# Shaping a minibinder for SsrA-binding protein

The target is SsrA-binding protein from Bacteroidota, which works with tmRNA to rescue stalled ribosomes.

Target sequence: MCREVSKLEIINRKAAHLYHFYQSFEAGMVLSGSEVKSIKGGNANLSDAYCIVEHGEVKLKNMHISEYKQSQETDYNPKRERKLLLNKTEIRKIERKISEKGFTLIPYKIYLNDRGFIKIELIVASGKKSFDKRESIREKDEKRDLERNLKNRD

The binder is a helical miniprotein of 68 residues.

Starting sequence: SATERRIEALRRAGDEKGLKALMEELYKLLIGNKEDEPYYEQKIKDYKDWIQMVQNAVVAVKDAAAAQ

This is the structural model for those sequences.
């Protein structure tokens, strides 16, 4: 039988097109039992998610986790704010870097660790400028063409 | 570890309030933890995992109560 739990990955794939990655951090999340089940089923989306840092805490906003098994709980909020589990040194490093012009904290990937806990990879990243956008698009088009040729050999 | 034994004892007792209090305690310890060196990497991961263990125990206690 397939060990599908070890292969869970939910990725914000557009982030690599929009940002230059600087540094990554692994965080835990405090989730309800139904949210854990939904995430393990692949029913979560990071496309609109973002992080905030306030009062010495890092929180994840606007991540969509679908309600599990069509339960119609009237109070379920699929986009509720969630606490991220980081120590003070990690939070300070994030705060210092994102206070610099052009840097932000991006929720990039959700996965399972060796113990079966759901983790999120956070990326401190800088946005790409308009001038650099034209150059980056040309470079990505060239890379994409090469990757497509390699994949067609499967 | 002493923390994991506390979690299990509270889970076996069905003590949801005690588990939630422990989770808040561990969270405060995590966000106040200033360790950063490679020798402390596992300790930092343990705090993160302990909080997730407590949350799983809360779910288990709630599920057991609902089945009764």
């Amino acid at each position: 039988m397939c060990r599908e739990v070890s292969k869970l990955e939910i990725i914000n794939r557009k982030a690599a097109h929009l940002y230059h990655f600087y540094q990554s951090f692994e965080a835990g999340m405090v989730l309800s039992g139904s949210e854990v089940k939904s995430i393990k089923g692949g029913n979560a989306n990071l496309s609109d998610a973002y992080c905030i840092v306030e009062h010495g805490e890092v929180k994840l906003k606007n991540m969509h986790i679908s309600e599990y098994k069509q339960s119609q709980e009237t109070d379920y909020n699929p986009k509720r704010e969630r606490k991220l589990l980081l120590n003070k040194t990690e939070i300070r490093k994030i705060e210092r870097k994102i206070s610099e012009k052009g840097f932000t904290l991006i929720p990039y990937k959700i996965y399972l660790n060796d113990r079966g806990f759901i983790k999120i990879e956070l990326i401190v990243a800088s946005g790409k400028k308009s001038f650099d956008k034209r150059e980056s698009i040309r470079e990505k088009d060239e890379k994409r063409d090469l990757e497509r040729n390699l994949k067609n050999r499967d | 570890s002493a923390t994991e034994r506390r979690i299990e004892a509270l889970r076996r007792a069905g003590d949801e309030k005690g588990l939630k209090a422990l989770m808040e305690e561990l969270y405060k310890l995590l966000i106040g933890n200033k360790e950063d060196e490679p020798y402390y990497e596992q300790k930092i991961k343990d705090y993160k995992d302990w909080i997730q263990m407590v949350q799983n125990a809360v779910v288990a206690v709630k599920d057991a109560a609902a089945a009764q």

The site includes two hydrophobic target residues, Leu85 in a loop and Phe117 in a strand. Around them lie exposed backbone at Met29 and Leu31, polar Asn87, and charged side chains such as Glu57, Glu90 and Arg115. The binder meets this surface with its second and third helices and the loop between them.

All structures and effects below come from a computational model and have not been checked by experiment. Each design is made from the running best, initially the starting sequence, and compared with it.

## Design 1: Tyr27His/Met53Ser

In the binder's second helix, Tyr27 hydrogen-bonds to target Glu57 and lies against Lys83 and Leu85. Met53, in the third helix, rests on target Phe117. The pair is predicted to diminish binding sharply. Ser53 still touches Phe117, but His27 only grazes Leu85, suggesting that the smaller ring cannot span tyrosine's patch.

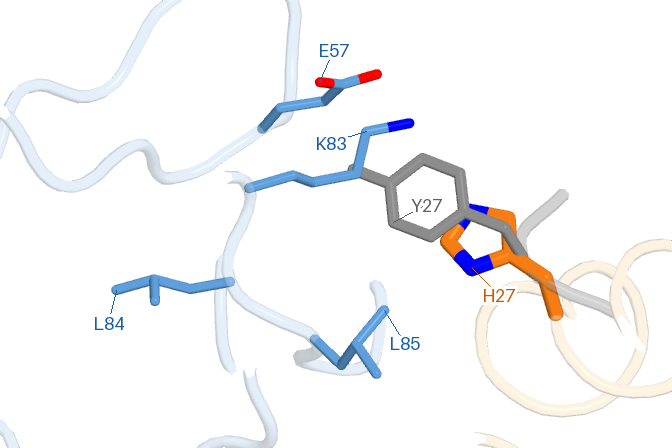
Tyr27His beside target Glu57, Lys83 and Leu85, with the old side chain gray, the new one orange and target residues blue. Only one of the repeated predictions is pictured each time, with dashes for its possible hydrogen bonds; some don't hold up in repeat predictions, and the text doesn't count them.

## Design 2: Ile31Thr/Lys48Arg

Binder Ile31, in the second helix, touches target Ile91. Lys48, in the third, lies on target Leu85, pairs with Glu90 and hydrogen-bonds to the Glu26 backbone. This combination is computed to be strongly unfavorable. Thr31 makes little contact, and binder Asn33 loses its hydrogen bonds to target Asn87 and Lys88. Arg48 keeps the salt bridge but approaches target Lys119, which may repel it.

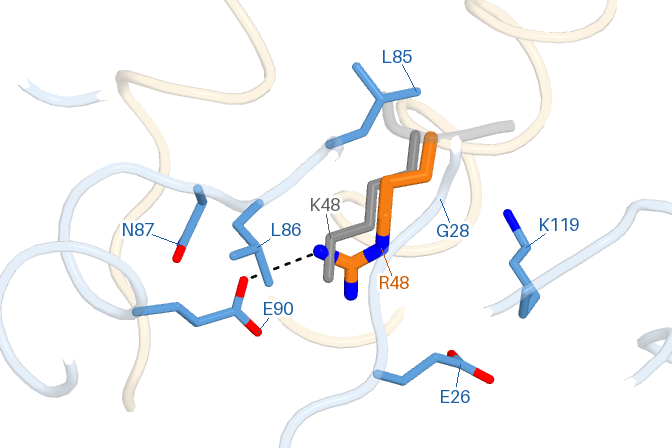
Lys48Arg among target Glu26, Leu85, Glu90 and Lys119.

## Design 3: Lys45Gly

Lys45 sits in the binder's third helix without lasting target contact. Glycine here is predicted to diminish binding. It makes no steady contact either, but the interface shifts, and binder Asn33 loses its hydrogen bonds to target Asn87 and Lys88. Glycine's flexibility may loosen the helix that positions other side chains.

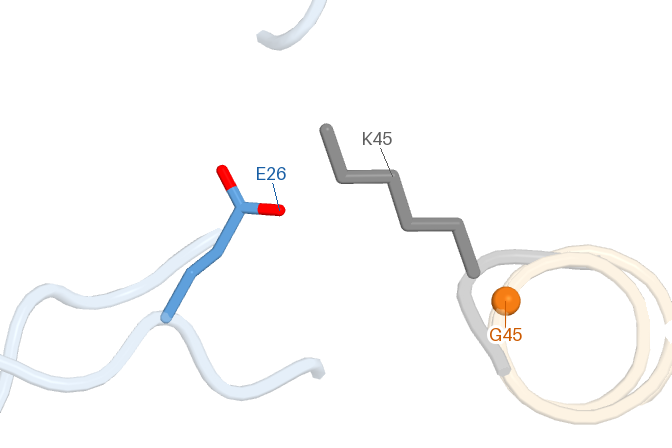
Lys45Gly with target Glu26.

## Design 4: Ile31Val/Lys62Gln

Binder Ile31 leans on target Ile91, while Lys62, late in the third helix, has no steady partner. Together the mutations are predicted to boost binding, and this design becomes the running best.

Val31 touches target Glu57 and hydrogen-bonds through its backbone to Lys88. Gln62 meets target Gly33 and hydrogen-bonds to Lys37. A neutral amide plausibly suits that lysine better than another positive charge does, though either mutation could supply the gain.

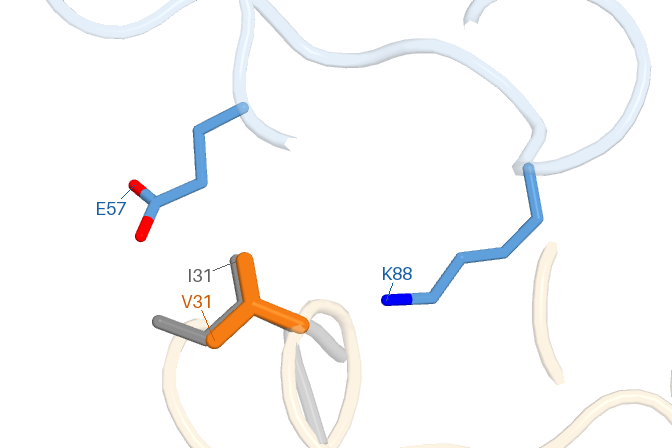
Ile31Val near target Glu57 and Lys88, with the old binder laid onto the new pose.

## Design 5: Ile51Leu/Met53Lys

From the binder's third helix, Ile51 covers target Leu85 and Met53 covers Phe117. The result is computed to be highly unfavorable. The binder cannot be placed reliably, so its new contacts are unknown. Altered branching beside Leu85, or a charge beside Phe117, could disturb the hydrophobic packing.

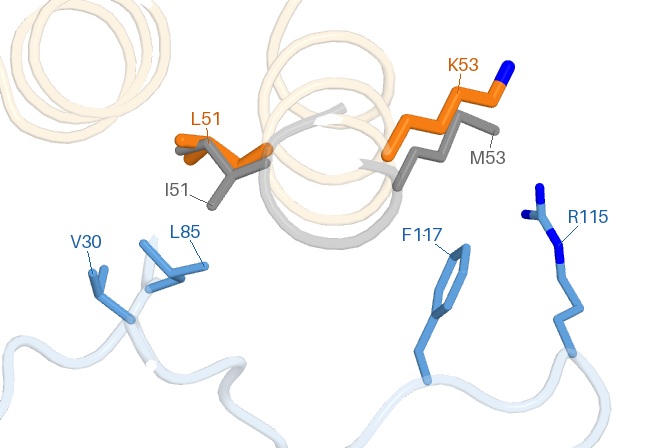
Ile51Leu/Met53Lys with target Val30, Leu85, Arg115 and Phe117.

## Design 6: Tyr27Thr/Lys48Thr

Binder Tyr27 now spans target Val30, Glu57, Lys83 and Leu85, while Lys48 runs along target Leu85 and Leu86 and hydrogen-bonds to Asn87. Threonine at both positions is predicted to diminish binding greatly. No dependable arrangement of the complex emerges. Threonine is probably too short for either role, and its branching suits helices poorly.

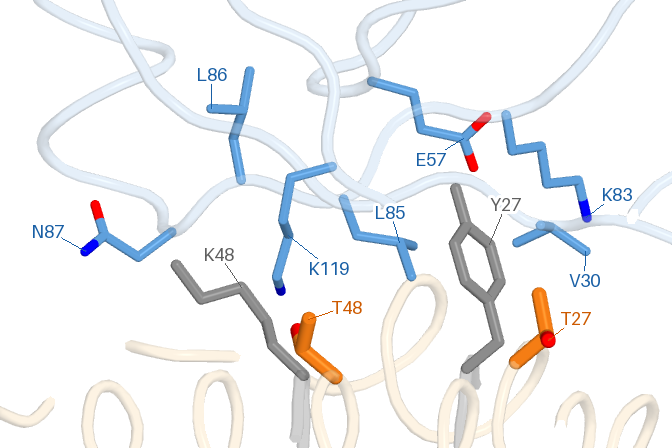
Tyr27Thr/Lys48Thr with target Val30, Glu57, Leu85 and Asn87.

## Design 7: Gln55Met/Gln62Asp

Gln55, in the binder's third helix, hydrogen-bonds to the backbone of target Met29 and Leu31, and Gln62 bonds to target Lys37. Replacing both is computed to be very unfavorable, and the binder's position becomes uncertain. Methionine cannot reproduce the amide's hydrogen bonds, a likely cost. Aspartate complements Lys37 in charge but may lack the reach.

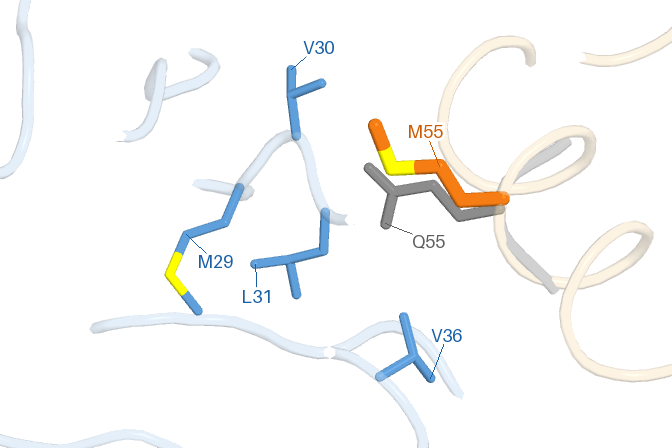
Gln55Met by target Met29, Val30 and Leu31, with the variant laid onto the earlier pose.

## Design 8: Glu35Lys/Val59Ala

Glu35, in the binder's loop, has no steady partner here. Val59, in the third helix, sits against target Gly33, Val36 and Lys37. Predicted binding is essentially unchanged, and neither mutation is kept. Ala59 touches the same residues, so a methyl group seems sufficient against this target helix.

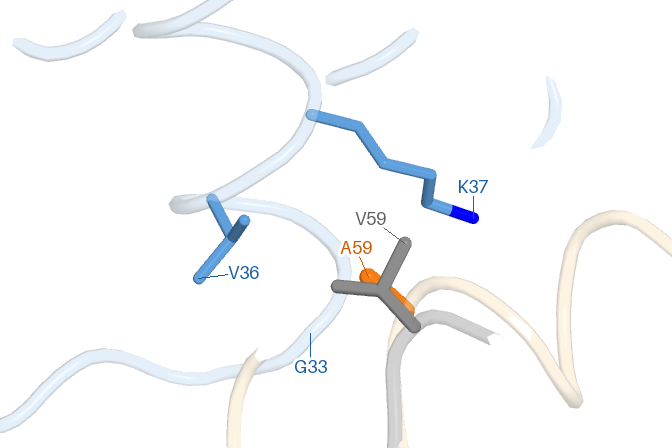
Val59Ala facing target Gly33, Val36 and Lys37.

## Design 9: Asn33Leu

In the running best, the binder's loop residue Asn33 only brushes target Lys88. The mutation is computed to be favorable and is carried forward.

Leu33 touches Lys88 just as lightly, so its own contacts do not explain the gain. Elsewhere, binder Tyr40 gains a hydrogen bond to the target's Lys88 backbone, and binder Glu41 bonds to target Asn87. The loop may settle differently with leucine.

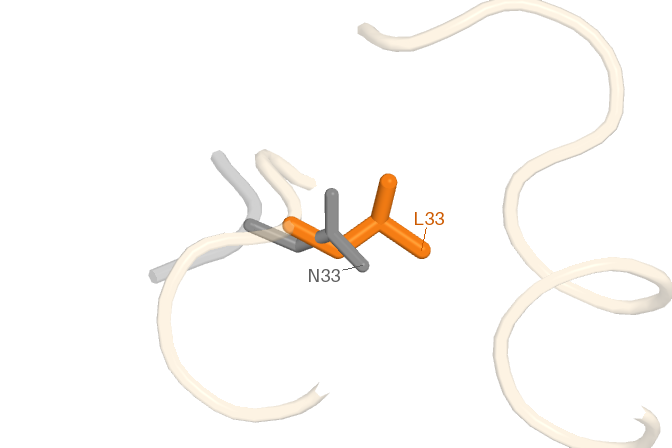
Asn33Leu, with no target residue near enough to draw.

## Design 10: Asn56Met

Asn56, in the binder's third helix, hydrogen-bonds to the backbone of target Gly116. Methionine is computed to be about neutral, so the running best stands. Met56 lies against target Phe117 instead, and this nonpolar contact may offset the lost bond.

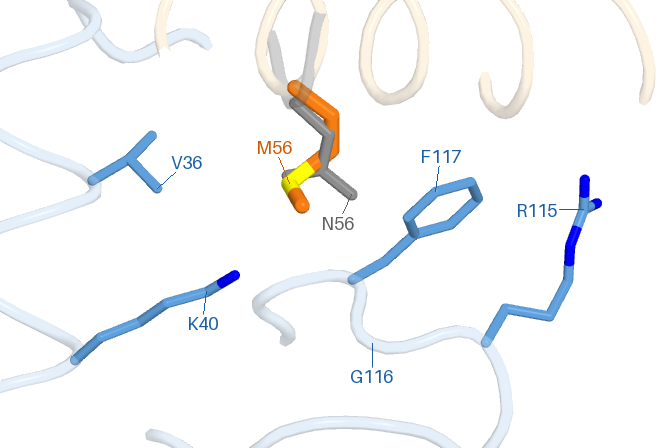
Asn56Met near target Gly116 and Phe117.

## Design 11: Asp49Val/Gln52Ile

Both third-helix residues touch target Phe117. Asp49 also forms a salt bridge with target Arg115, while Gln52 hydrogen-bonds to target Lys119 and the Ile118 backbone. The double mutation is predicted to diminish binding. Val49 scarcely reaches Arg115, and Ile52 rests on target Leu85 and Phe117. Hydrophobic contact apparently fails to repay the lost polar interactions.

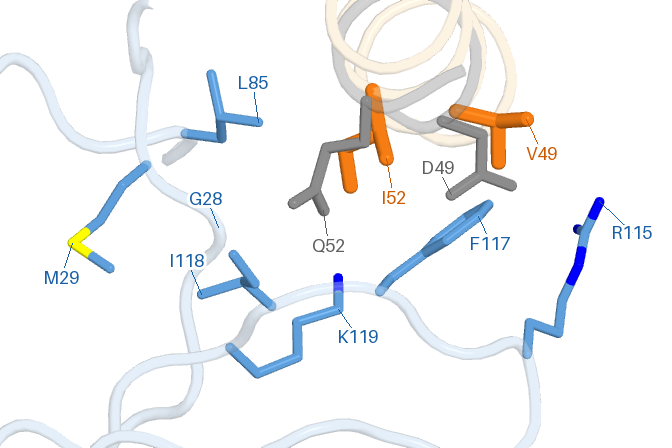
Asp49Val/Gln52Ile with target Leu85, Arg115, Phe117, Ile118 and Lys119.

## Design 12: Tyr27Glu/Leu33Asp

Binder Tyr27 covers target Val30, Lys83 and Leu85 and bonds to Glu57, whereas Leu33 skims target Lys88. These acidic replacements are predicted to diminish binding severely. Glu27 retains only Val30, and Asp33 has no lasting contact. Losing the ring and bringing a negative charge toward Glu57 probably both hurt, though the loop mutation may contribute.

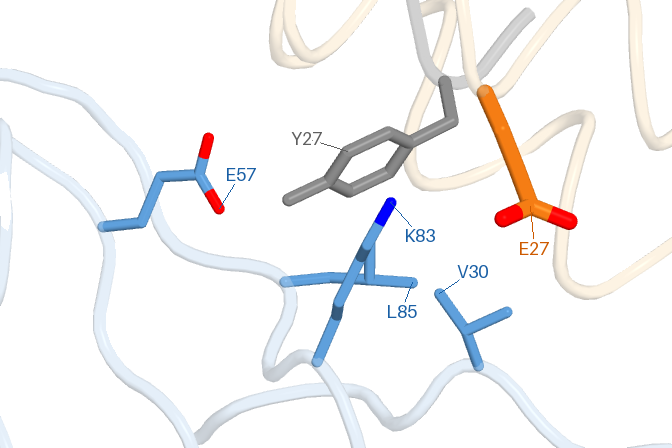
Tyr27Glu with target Val30, Glu57, Lys83 and Leu85.

## Design 13: Tyr39Gly/Ile44Ser

Tyr39, in the binder's loop, makes no steady target contact, and Ile44, in the third helix, touches target Asn87. This pair is predicted to boost binding and joins the running best.

Ser44 stays against Asn87 and adds a hydrogen bond. Binder Tyr40 also bonds to Asn87, while binder Glu41 and Lys48 cease to. A small hydroxyl likely suits this amide better than a hydrocarbon does. Gly39 has no steady partner but might help the loop turn.

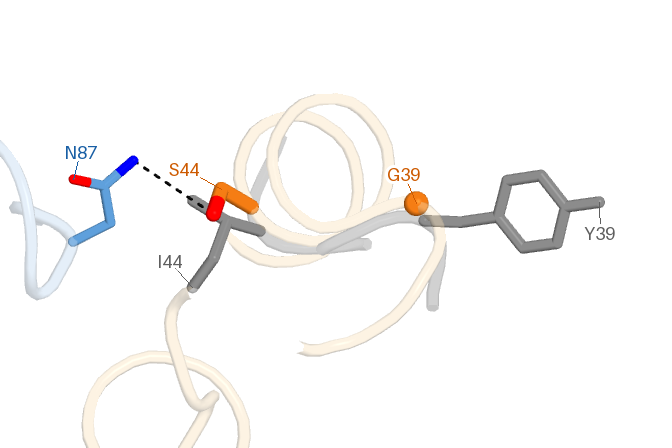
Tyr39Gly/Ile44Ser with target Asn87.

## Design 14: Asn56Glu

Binder Asn56 still bonds to the backbone of target Gly116. Glutamate leaves predicted binding about the same and is not adopted. Glu56 pairs with target Lys40 and touches Phe117, but binder Asp49 leaves Phe117 and Gln62 loses its bond to target Lys37. Gains and losses appear to cancel.

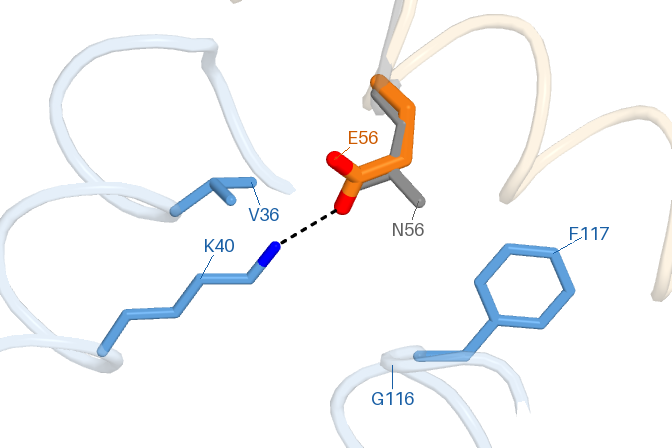
Asn56Glu near target Lys40, Gly116 and Phe117.

## Design 15: Lys48Tyr/Gln55Trp

Binder Lys48 lies along target Leu85 and Leu86 and pairs with Glu90, while Gln55 bonds to the backbone of target Met29 and Leu31. Aromatic rings at both positions are computed to be strongly unfavorable. The modelled complex is too uncertain to assign contacts. The rings may crowd the interface while sacrificing those polar interactions.

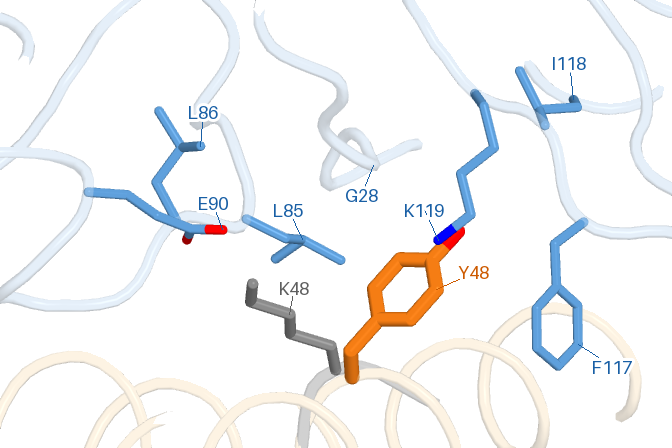
Lys48Tyr near target Leu85, Leu86 and Glu90, with the variant laid onto the earlier pose.

## Design 16: Val58Asn/Val59Trp

In the binder's third helix, Val58 grazes target Gly33, and Val59 fits against Gly33, Val36 and Lys37. The mutations are predicted to diminish binding steeply. Asn58 finds no steady partner, and Trp59 touches target Ser32, Gly33 and Val36. Farther away, binder Tyr27 loses its packing against target Val30 and Glu57, suggesting that the bulky indole displaces the binder.

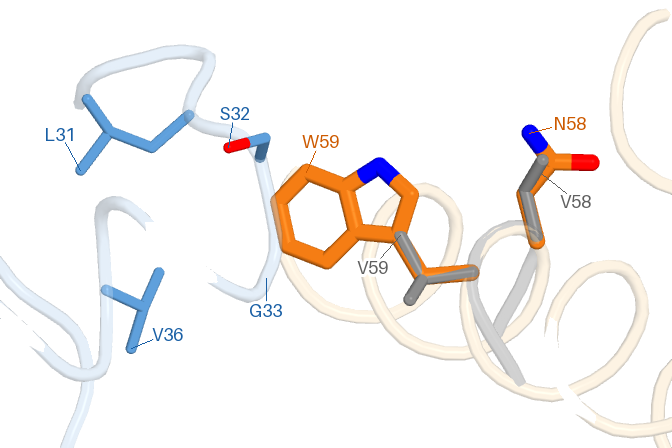
Val58Asn/Val59Trp by target Ser32, Gly33 and Val36, with the old binder laid onto the new pose.

## What the target wants from a binder

Design 13 is the overall best. It carries Ile31Val/Asn33Leu/Tyr39Gly/Ile44Ser/Lys62Gln and is computed to be far more favorable than the start, with a confidently modelled interface.

Final sequence: SATERRIEALRRAGDEKGLKALMEELYKLLVGLKEDEPGYEQKSKDYKDWIQMVQNAVVAVQDAAAAQ

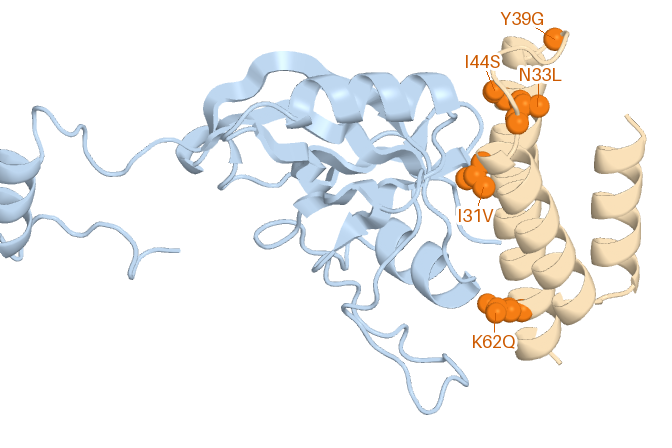
The final complex, with the target pale blue, the binder pale orange and side chains that differ from the start as orange spheres.

The predictions favor hydrophobic cover for target Leu85 and Phe117, combined with well-placed polar groups. Binder Leu30, Ile51 and Met53 supply nonpolar surface. Tyr27 offers a ring plus a hydroxyl for target Glu57, and Lys48 a long chain ending in a charge for target Glu90. The binder's amides at 52 and 55 satisfy exposed target backbone, and its Asp49 pairs with target Arg115.

Toward the binder's edges, the predictions favor valine at 31, leucine at 33, a small hydroxyl at 44 alongside glycine at 39, a small nonpolar residue at 59 and a neutral amide at 62. Position 56 tolerates varied chemistry.

They disfavor glycine at helical position 45, and designs that replace Tyr27 or Lys48, strip the polar groups from 49, 52 and 55, or add bulk at 59. Most of these mutations come in pairs, so their individual roles remain inferences.